Reshaping a nanobody against a bacterial prolyl isomerase

The target was a bacterial peptidyl-prolyl cis-trans isomerase, an enzyme that speeds rotation about the peptide bond preceding proline. Its site combined a hydrophobic patch with exposed arginines, acidic side chains and loops rich in small residues.

Target sequence: MTVELYADRVPLTVENFVNLARAGFYDGTTFHRVISGFMAQGGDPTGTGTGGPGYQFGDEFHPSLRHDGAGILSMANAGPGTNGSQFFLTFGPTPHLDNKHSVFGKVTDGMDVLRSIRERDPRDREPGDKIETIEINES

Starting nanobody: QVQLVESGGGLVQAGGSLRLSCAASGIISSNADLAWYRQDPGKQRALVARIYDMGYIKYDDSVKGRFTISRDNAKNTVHLQMNSLKPEDTAVYYCNAFRDYSGDDYWGQGTQVTVSS

A model of the two together, with the target as the first chain:
Amino acid sequence: MTVELYADRVPLTVENFVNLARAGFYDGTTFHRVISGFMAQGGDPTGTGTGGPGYQFGDEFHPSLRHDGAGILSMANAGPGTNGSQFFLTFGPTPHLDNKHSVFGKVTDGMDVLRSIRERDPRDREPGDKIETIEINES
Amino acid sequence: QVQLVESGGGLVQAGGSLRLSCAASGIISSNADLAWYRQDPGKQRALVARIYDMGYIKYDDSVKGRFTISRDNAKNTVHLQMNSLKPEDTAVYYCNAFRDYSGDDYWGQGTQVTVSS
């Protein structure tokens, strides 16, 4: 699965994600909360939804970046200004999340991989599908 | 701490309607998942309906088109409108509130729904 990051439009959010990915923070993490027809959420090293990187940072919205389709990469949060490490990938449009969650990327290849992620409630005992690693390529 | 109290259960004839209510003693704001579960004797609790913190709603297939979940954040309540009731809807119904980001998982004590033929 290949994702484009919008470093020019949302530089702080992309920098956070890239720094965590390069540090191996996301290696072996899981998609702990996956709702069929809505989105897949991950990026928590505990696999529970309660974890993060030990810090929070502010929202970063850009007028051209909307939850307007499948494969949108956006930050999960617990309200305004509570971004950490958790993110989600949409299975379709979620426009009600616009200006509430910071969109910072889009799937450019591997939508079949995204759609294969198993549905999961965070309270399930079995772990979610795993992220082996995230490679960062700058062009 | 949040306490959940269900009300509105009871005995109703098949084809009838009930409205279940769940009141919370603390703030269960829009950032919590709110749900109704049911438990049949000798079985595990099963999801009936859930309204997610992001506004997505999920129903069990057996209740689609008959049951409607709704929330009132101002009153800290969640409701289940149960129409076209069938005898197989007979169960104890539980209210659940869950916050993904904190792991908080609150349950009510349950309310009995009995649907007679």

All structures and outcomes here were computed, and none was measured in an experiment. Numbering runs sequentially along each chain and follows no antibody scheme.

At the start, the binder's Asp33, Asp53 and Asp100 gathered around target Arg33. Its CDR2 loop covered the target's hydrophobic Ile35, Phe38 and Leu97, while CDR3 stretched from target Ala78 to Arg123. Each mutant was made from, and compared with, the current lead, meaning the best design so far.

The first mutant carried p.Ser102Gln in CDR3, and predicted affinity stayed about level. Serine had grazed target Thr50, whereas the longer glutamine rested against target Ala78. Further contacts appeared, including a hydrogen bond from binder Tyr101 to the backbone of target Thr82, but they brought no clear benefit. Serine stayed.

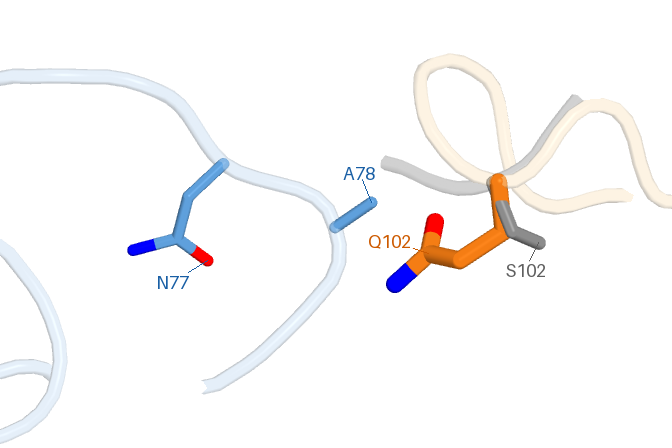
The p.Ser102Gln substitution near target Asn77 and Ala78, with the old binder laid onto the new pose, the old side chain gray, the new one orange and target residues blue. These views use one predicted model apiece and draw its polar contacts as dashes; the description keeps to bonds found in a majority of the models.

With p.Arg50Lys in CDR2, the modelled interface was neither better nor worse. Lysine, like arginine, formed a salt bridge with target Asp121 while sitting near the positive charge of target Arg123. Either base apparently offered the same balance of attraction and repulsion, and arginine was retained.

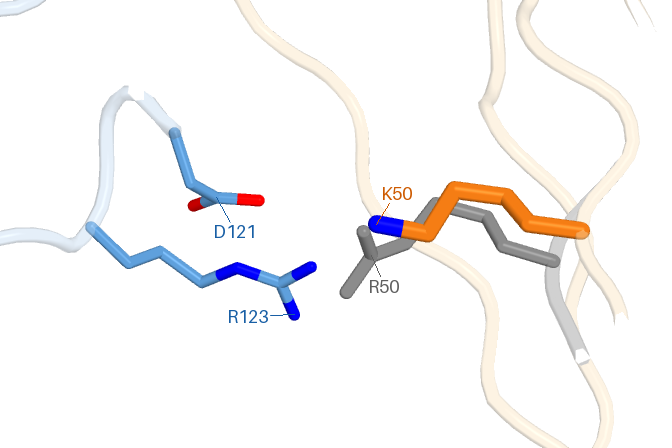
The p.Arg50Lys substitution beside target Asp121 and Arg123.

Also in CDR2, p.Met54Phe left predicted affinity essentially unchanged. Methionine had lain against target Phe38 and Leu97, with a backbone hydrogen bond to target His96. Phenylalanine leaned on target Phe38 and His96 without that bond. This looked like an even trade between hydrophobic side chains, and it was not kept.

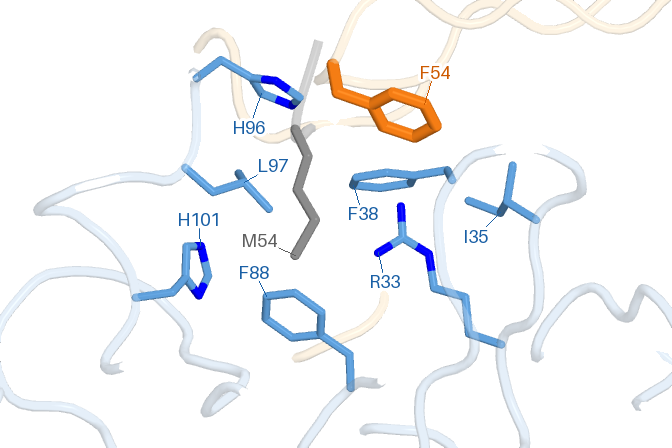
The p.Met54Phe substitution among target Phe38, His96 and Leu97.

Pairing p.Tyr52Phe in CDR2 with p.Phe98Tyr in CDR3 made no appreciable difference to the modelled interface. The binder's ring at 52 still met target Ile35, and its ring at 98 still met target Pro122 and Arg123. Removing one hydroxyl and adding another seemed to matter little to this packing, so the starting design remained the current lead.

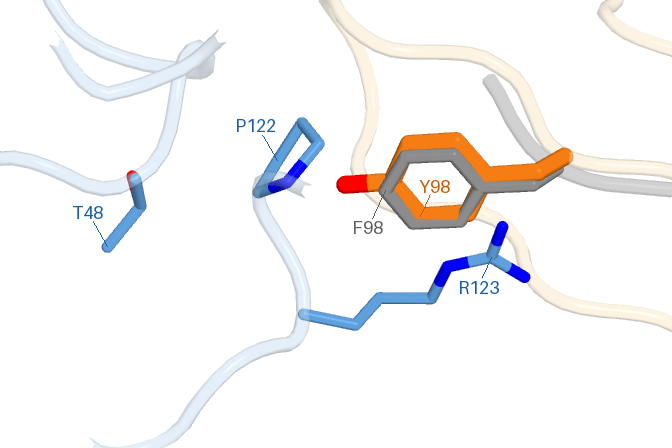
The p.Phe98Tyr substitution next to target Thr48, Pro122 and Arg123.

The next mutant combined p.Phe98Ser and p.Tyr101Gly in CDR3, and predicted affinity decreased. Binder Phe98 had covered target Pro122 and Arg123, and binder Tyr101 had touched target Ala78. The mutant could not be placed reliably, leaving its contacts unknown. Lost aromatic surface and a floppier loop were plausible causes, and both substitutions were dropped.

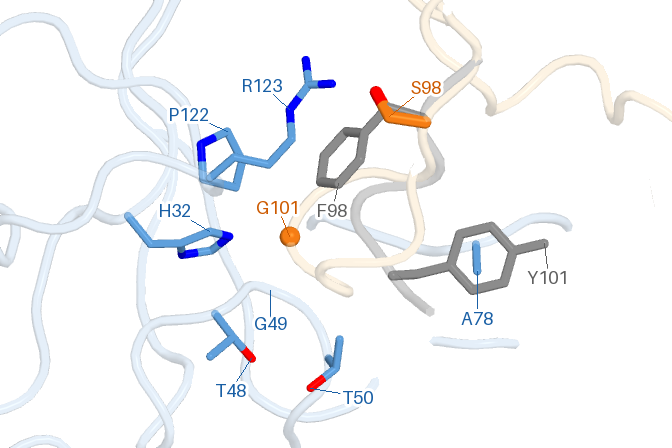
The p.Phe98Ser and p.Tyr101Gly mutant laid onto the earlier pose, near target Ala78, Pro122 and Arg123.

When p.Asp100Glu lengthened a CDR3 acid by one carbon, the modelled interface improved. Glutamate preserved aspartate's packing and salt bridge with target Arg33 and its hydrogen bond to target Gln41. It also hydrogen-bonded to target His32 and touched target Gly49, while binder Tyr56 picked up target Gly37. Since the charge was the same, extra reach was the likely advantage. This mutant became the current lead.

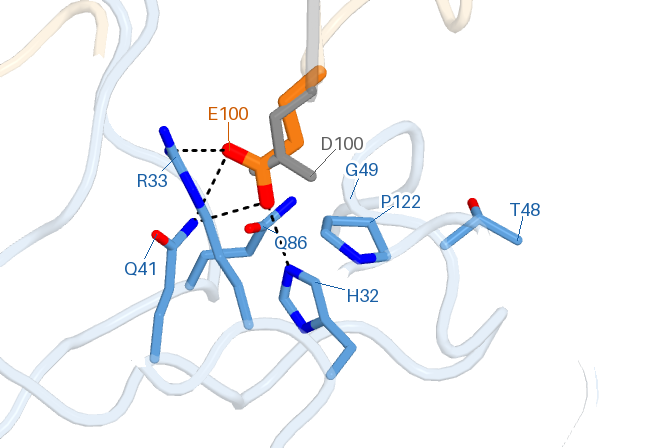
The p.Asp100Glu substitution among target His32, Arg33, Gln41 and Gly49.

On that background, p.Met54Glu and p.Tyr56Phe in CDR2 together increased predicted affinity. Glu54 gave up methionine's contacts with target Phe88 and His101, but still lay against target Phe38 and Leu97, kept the backbone hydrogen bond to target His96, and added a salt bridge to target Arg33. Binder Phe56 lost tyrosine's hydrogen bond to the backbone of target Ser36 while staying on target Ile35, Gly37 and Phe38.

Nearby, binder Asp53 let go of target Arg33, binder Glu100 lost target His32 and Gly49, and binder Tyr101 gained a hydrogen bond to target Gln41. Glutamate may have suited position 54 because its carbon stem could lie on the hydrophobic patch while its tip reached the arginine, although neither substitution was tested alone. Both were carried forward.

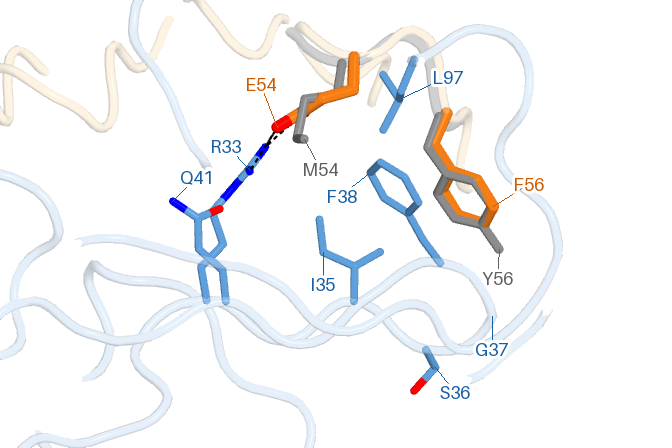
The p.Met54Glu and p.Tyr56Phe substitutions facing target Arg33, Ile35, Phe38 and Leu97.

After p.Tyr52Met in CDR2 and p.Ser102Asn in CDR3, the modelled interface deteriorated. Methionine met target Ile35 as tyrosine had, and asparagine, like serine, only brushed target Thr50, so the local contacts explained little. The cost may have been indirect: binder Tyr101 lost its hydrogen bonds to target Gln41 and the Asn77 backbone, and binder Glu100 traded packing against target Arg33 for contacts with target His32, Gly49 and Pro122. The pair was discarded.

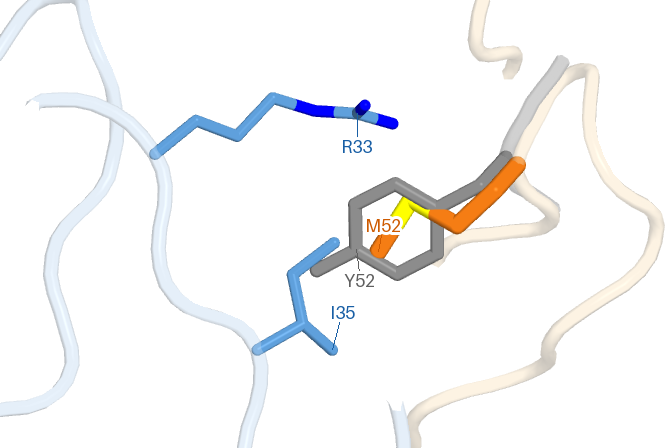
The p.Tyr52Met substitution beside target Arg33 and Ile35.

A mutant bearing p.Phe98Glu and p.Tyr101Trp in CDR3 showed a steep decrease in predicted affinity. In the current lead, binder Phe98 rested on target Pro122 and Arg123, while binder Tyr101 lay along target Asn77 and Ala78 and hydrogen-bonded to target Gln41 and the Asn77 backbone. No trustworthy pose emerged for the mutant. Glutamate lacks a flat packing face, and tryptophan is bulkier than tyrosine and has no hydroxyl, so either could have been responsible. Neither was kept.

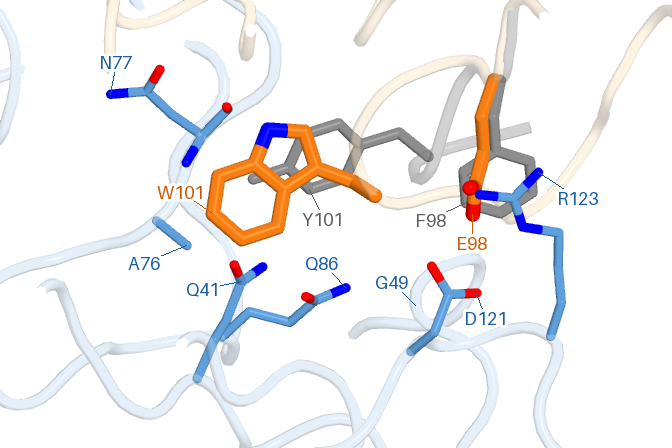
The p.Phe98Glu and p.Tyr101Trp mutant laid onto the earlier pose, near target Gln41, Asn77, Asp121 and Arg123.

In CDR1, p.Asp33Gln alone made the modelled interface deteriorate sharply. The binder's aspartate had formed a salt bridge with target Arg33, whereas glutamine made only glancing contact with target Arg33, Asp121 and Arg123. With no second substitution to cloud the result, this suggested that a short, negatively charged side chain mattered greatly here. Aspartate stayed.

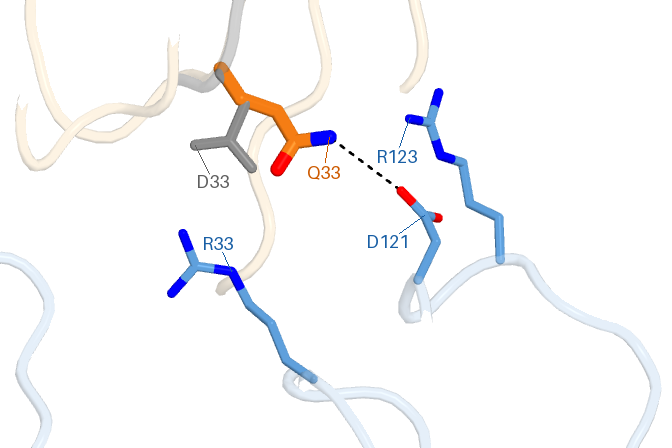
The binder's p.Asp33Gln substitution near target Arg33, Asp121 and Arg123.

Next came p.Glu54Trp in CDR2 with p.Glu100Ala in CDR3, and predicted affinity decreased greatly. Both glutamates had formed salt bridges with target Arg33. Alanine still touched that arginine but lost the hydrogen bond to target Gln41. Tryptophan settled on target Ile35, Phe38 and His96, while binder Phe56 lost its hold on target Ile35, Gly37 and Phe38. The large ring may have displaced its neighbour, compounding the loss of polar contacts. The current lead stood.

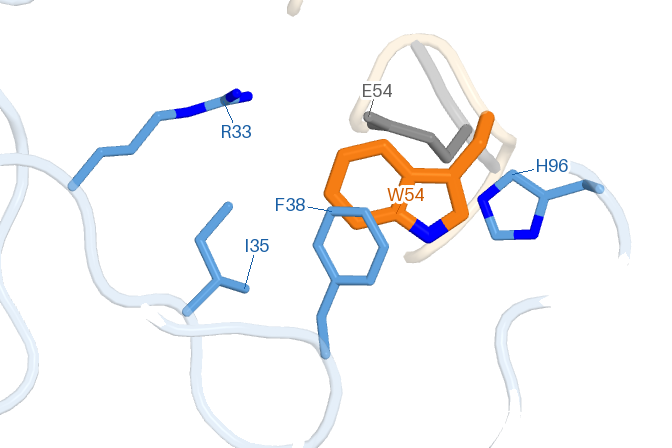
The p.Glu54Trp substitution near target Arg33, Ile35, Phe38 and His96, with the old binder laid onto the new pose.

Exchanging the CDR3 acids through p.Glu100Asp and p.Asp105Glu caused the modelled interface to deteriorate. Binder position 105 kept its salt bridge to target Arg123. The shortened Asp100 still touched target Arg33 but lost that salt bridge, and neither it nor binder Tyr101 hydrogen-bonded to target Gln41 any longer. This fitted the earlier hint that position 100 needed reach, though a cost at 105 could not be excluded. Both were set aside.

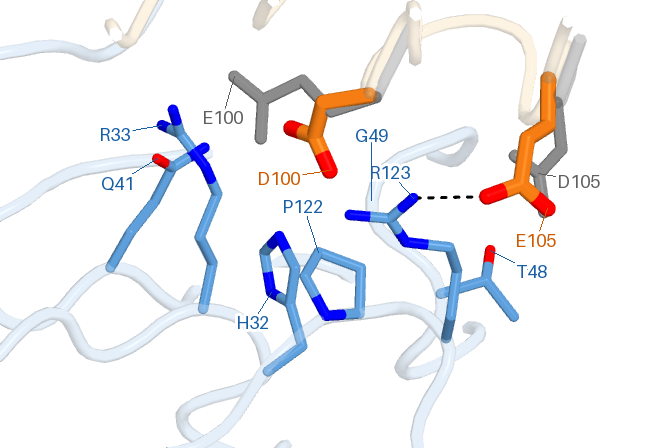
The p.Glu100Asp and p.Asp105Glu substitutions with target Arg33, Gln41 and Arg123.

With p.Ala32Ser in CDR1 and p.Glu100Gln in CDR3, predicted affinity increased. Binder position 32 had no persistent target contact before or after. Glutamine replaced glutamate's salt bridge to target Arg33 with a hydrogen bond, while keeping the packing there and the hydrogen bond to target Gln41. Length and hydrogen bonding thus seemed to matter more than charge, perhaps because binder Asp33 and Glu54 already paired with the arginine. An indirect contribution from serine remained possible, and both substitutions entered the current lead.

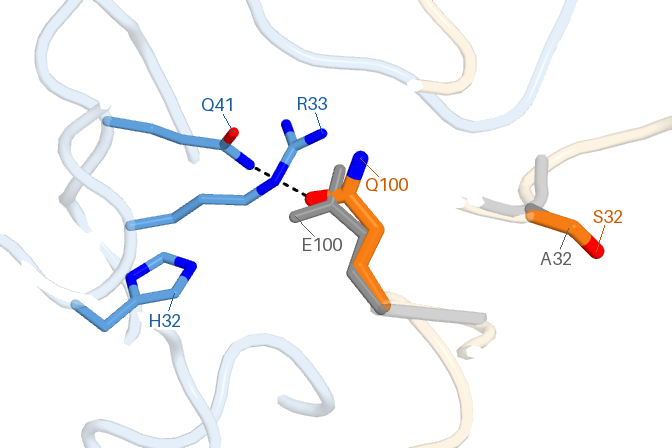
The binder's p.Ala32Ser and p.Glu100Gln substitutions with target His32, Arg33 and Gln41.

Introducing p.Tyr101Ala and p.Asp105Tyr into CDR3 led to a severe deterioration of the modelled interface. Alanine merely skimmed target Gly49, Thr50 and Ala78, without tyrosine's packing or its hydrogen bonds to target Gln41 and Asn77. The new Tyr105 lay against target Arg123 but could not replace aspartate's salt bridge. Binder Asn31 also lost its hydrogen bond to the target Ala78 backbone, binder Arg50 its salt bridge to target Asp121, and binder Gln100 its packing against target Arg33. The disruption appeared to spread across the site, and the mutant was rejected.

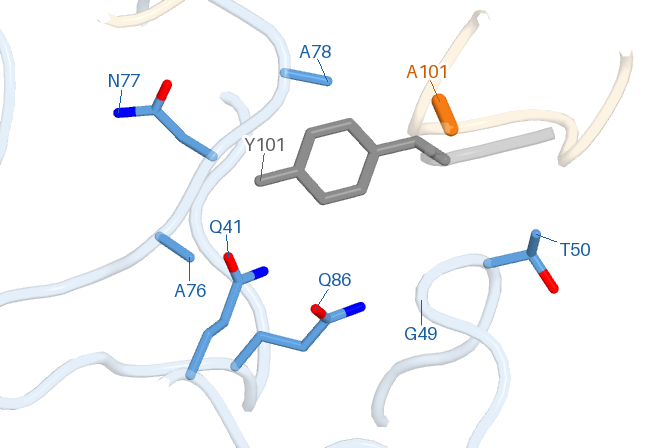
The p.Tyr101Ala substitution among target Gln41, Gly49, Thr50, Asn77 and Ala78.

For p.Tyr52Val in CDR2 with p.Gln100Ser in CDR3, predicted affinity decreased by a wide margin. Valine kept contact with target Ile35 and added target Phe38, but serine only brushed target Arg33 and nearby loops, losing glutamine's hydrogen bonds. Binder Asp53 took over target Arg33 and Phe38 from binder Glu54, which also lost its backbone bond to target His96. A new hydrogen bond from binder Tyr37 to target Arg123 did not compensate. Serine was probably too short, although valine may have shared the blame, and neither was adopted.

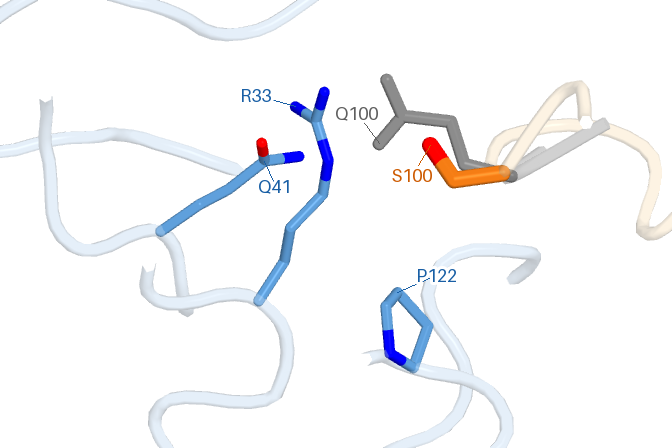
The p.Gln100Ser substitution near target Arg33, Gln41 and Pro122.

The best design overall therefore carried p.Ala32Ser, p.Met54Glu, p.Tyr56Phe and p.Asp100Gln, the last reached by way of glutamate. Its modelled interface was greatly improved over the start and was predicted with confidence.

Final nanobody: QVQLVESGGGLVQAGGSLRLSCAASGIISSNSDLAWYRQDPGKQRALVARIYDEGFIKYDDSVKGRFTISRDNAKNTVHLQMNSLKPEDTAVYYCNAFRQYSGDDYWGQGTQVTVSS

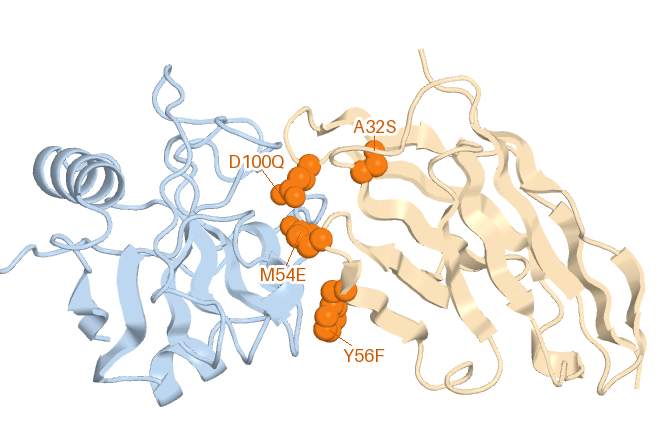
The whole final complex, with the target pale blue, the binder pale orange and side chains that differ from the start as orange spheres.

Above all, the predictions favored a binder that surrounded target Arg33. That meant aspartate at binder position 33, glutamate at 54 as tested alongside Phe56, and a long polar side chain at 100 that also reached target Gln41, with glutamine faring best in the company of Ser32. They favored aromatic rings at binder positions 52 and 56 over the hydrophobic patch, phenylalanine or tyrosine at 98 against target Pro122 and Arg123, and tyrosine at 101 for both packing and hydrogen bonds. Salt bridges from binder Asp105 to target Arg123, from either base at 50 to target Asp121, and from the unvaried binder Lys58 to target Glu119 completed the interface.

The clearest thing to avoid was replacing binder Asp33 with neutral glutamine. Paired substitutions also argued against short side chains at 100, tryptophan at 54 or 101, and removing the rings at 52, 98 or 101. Extra contacts alone did not ensure higher predicted affinity, and the designs that fared best brought polar groups within reach of target Arg33 and Gln41 while leaving the aromatic packing intact.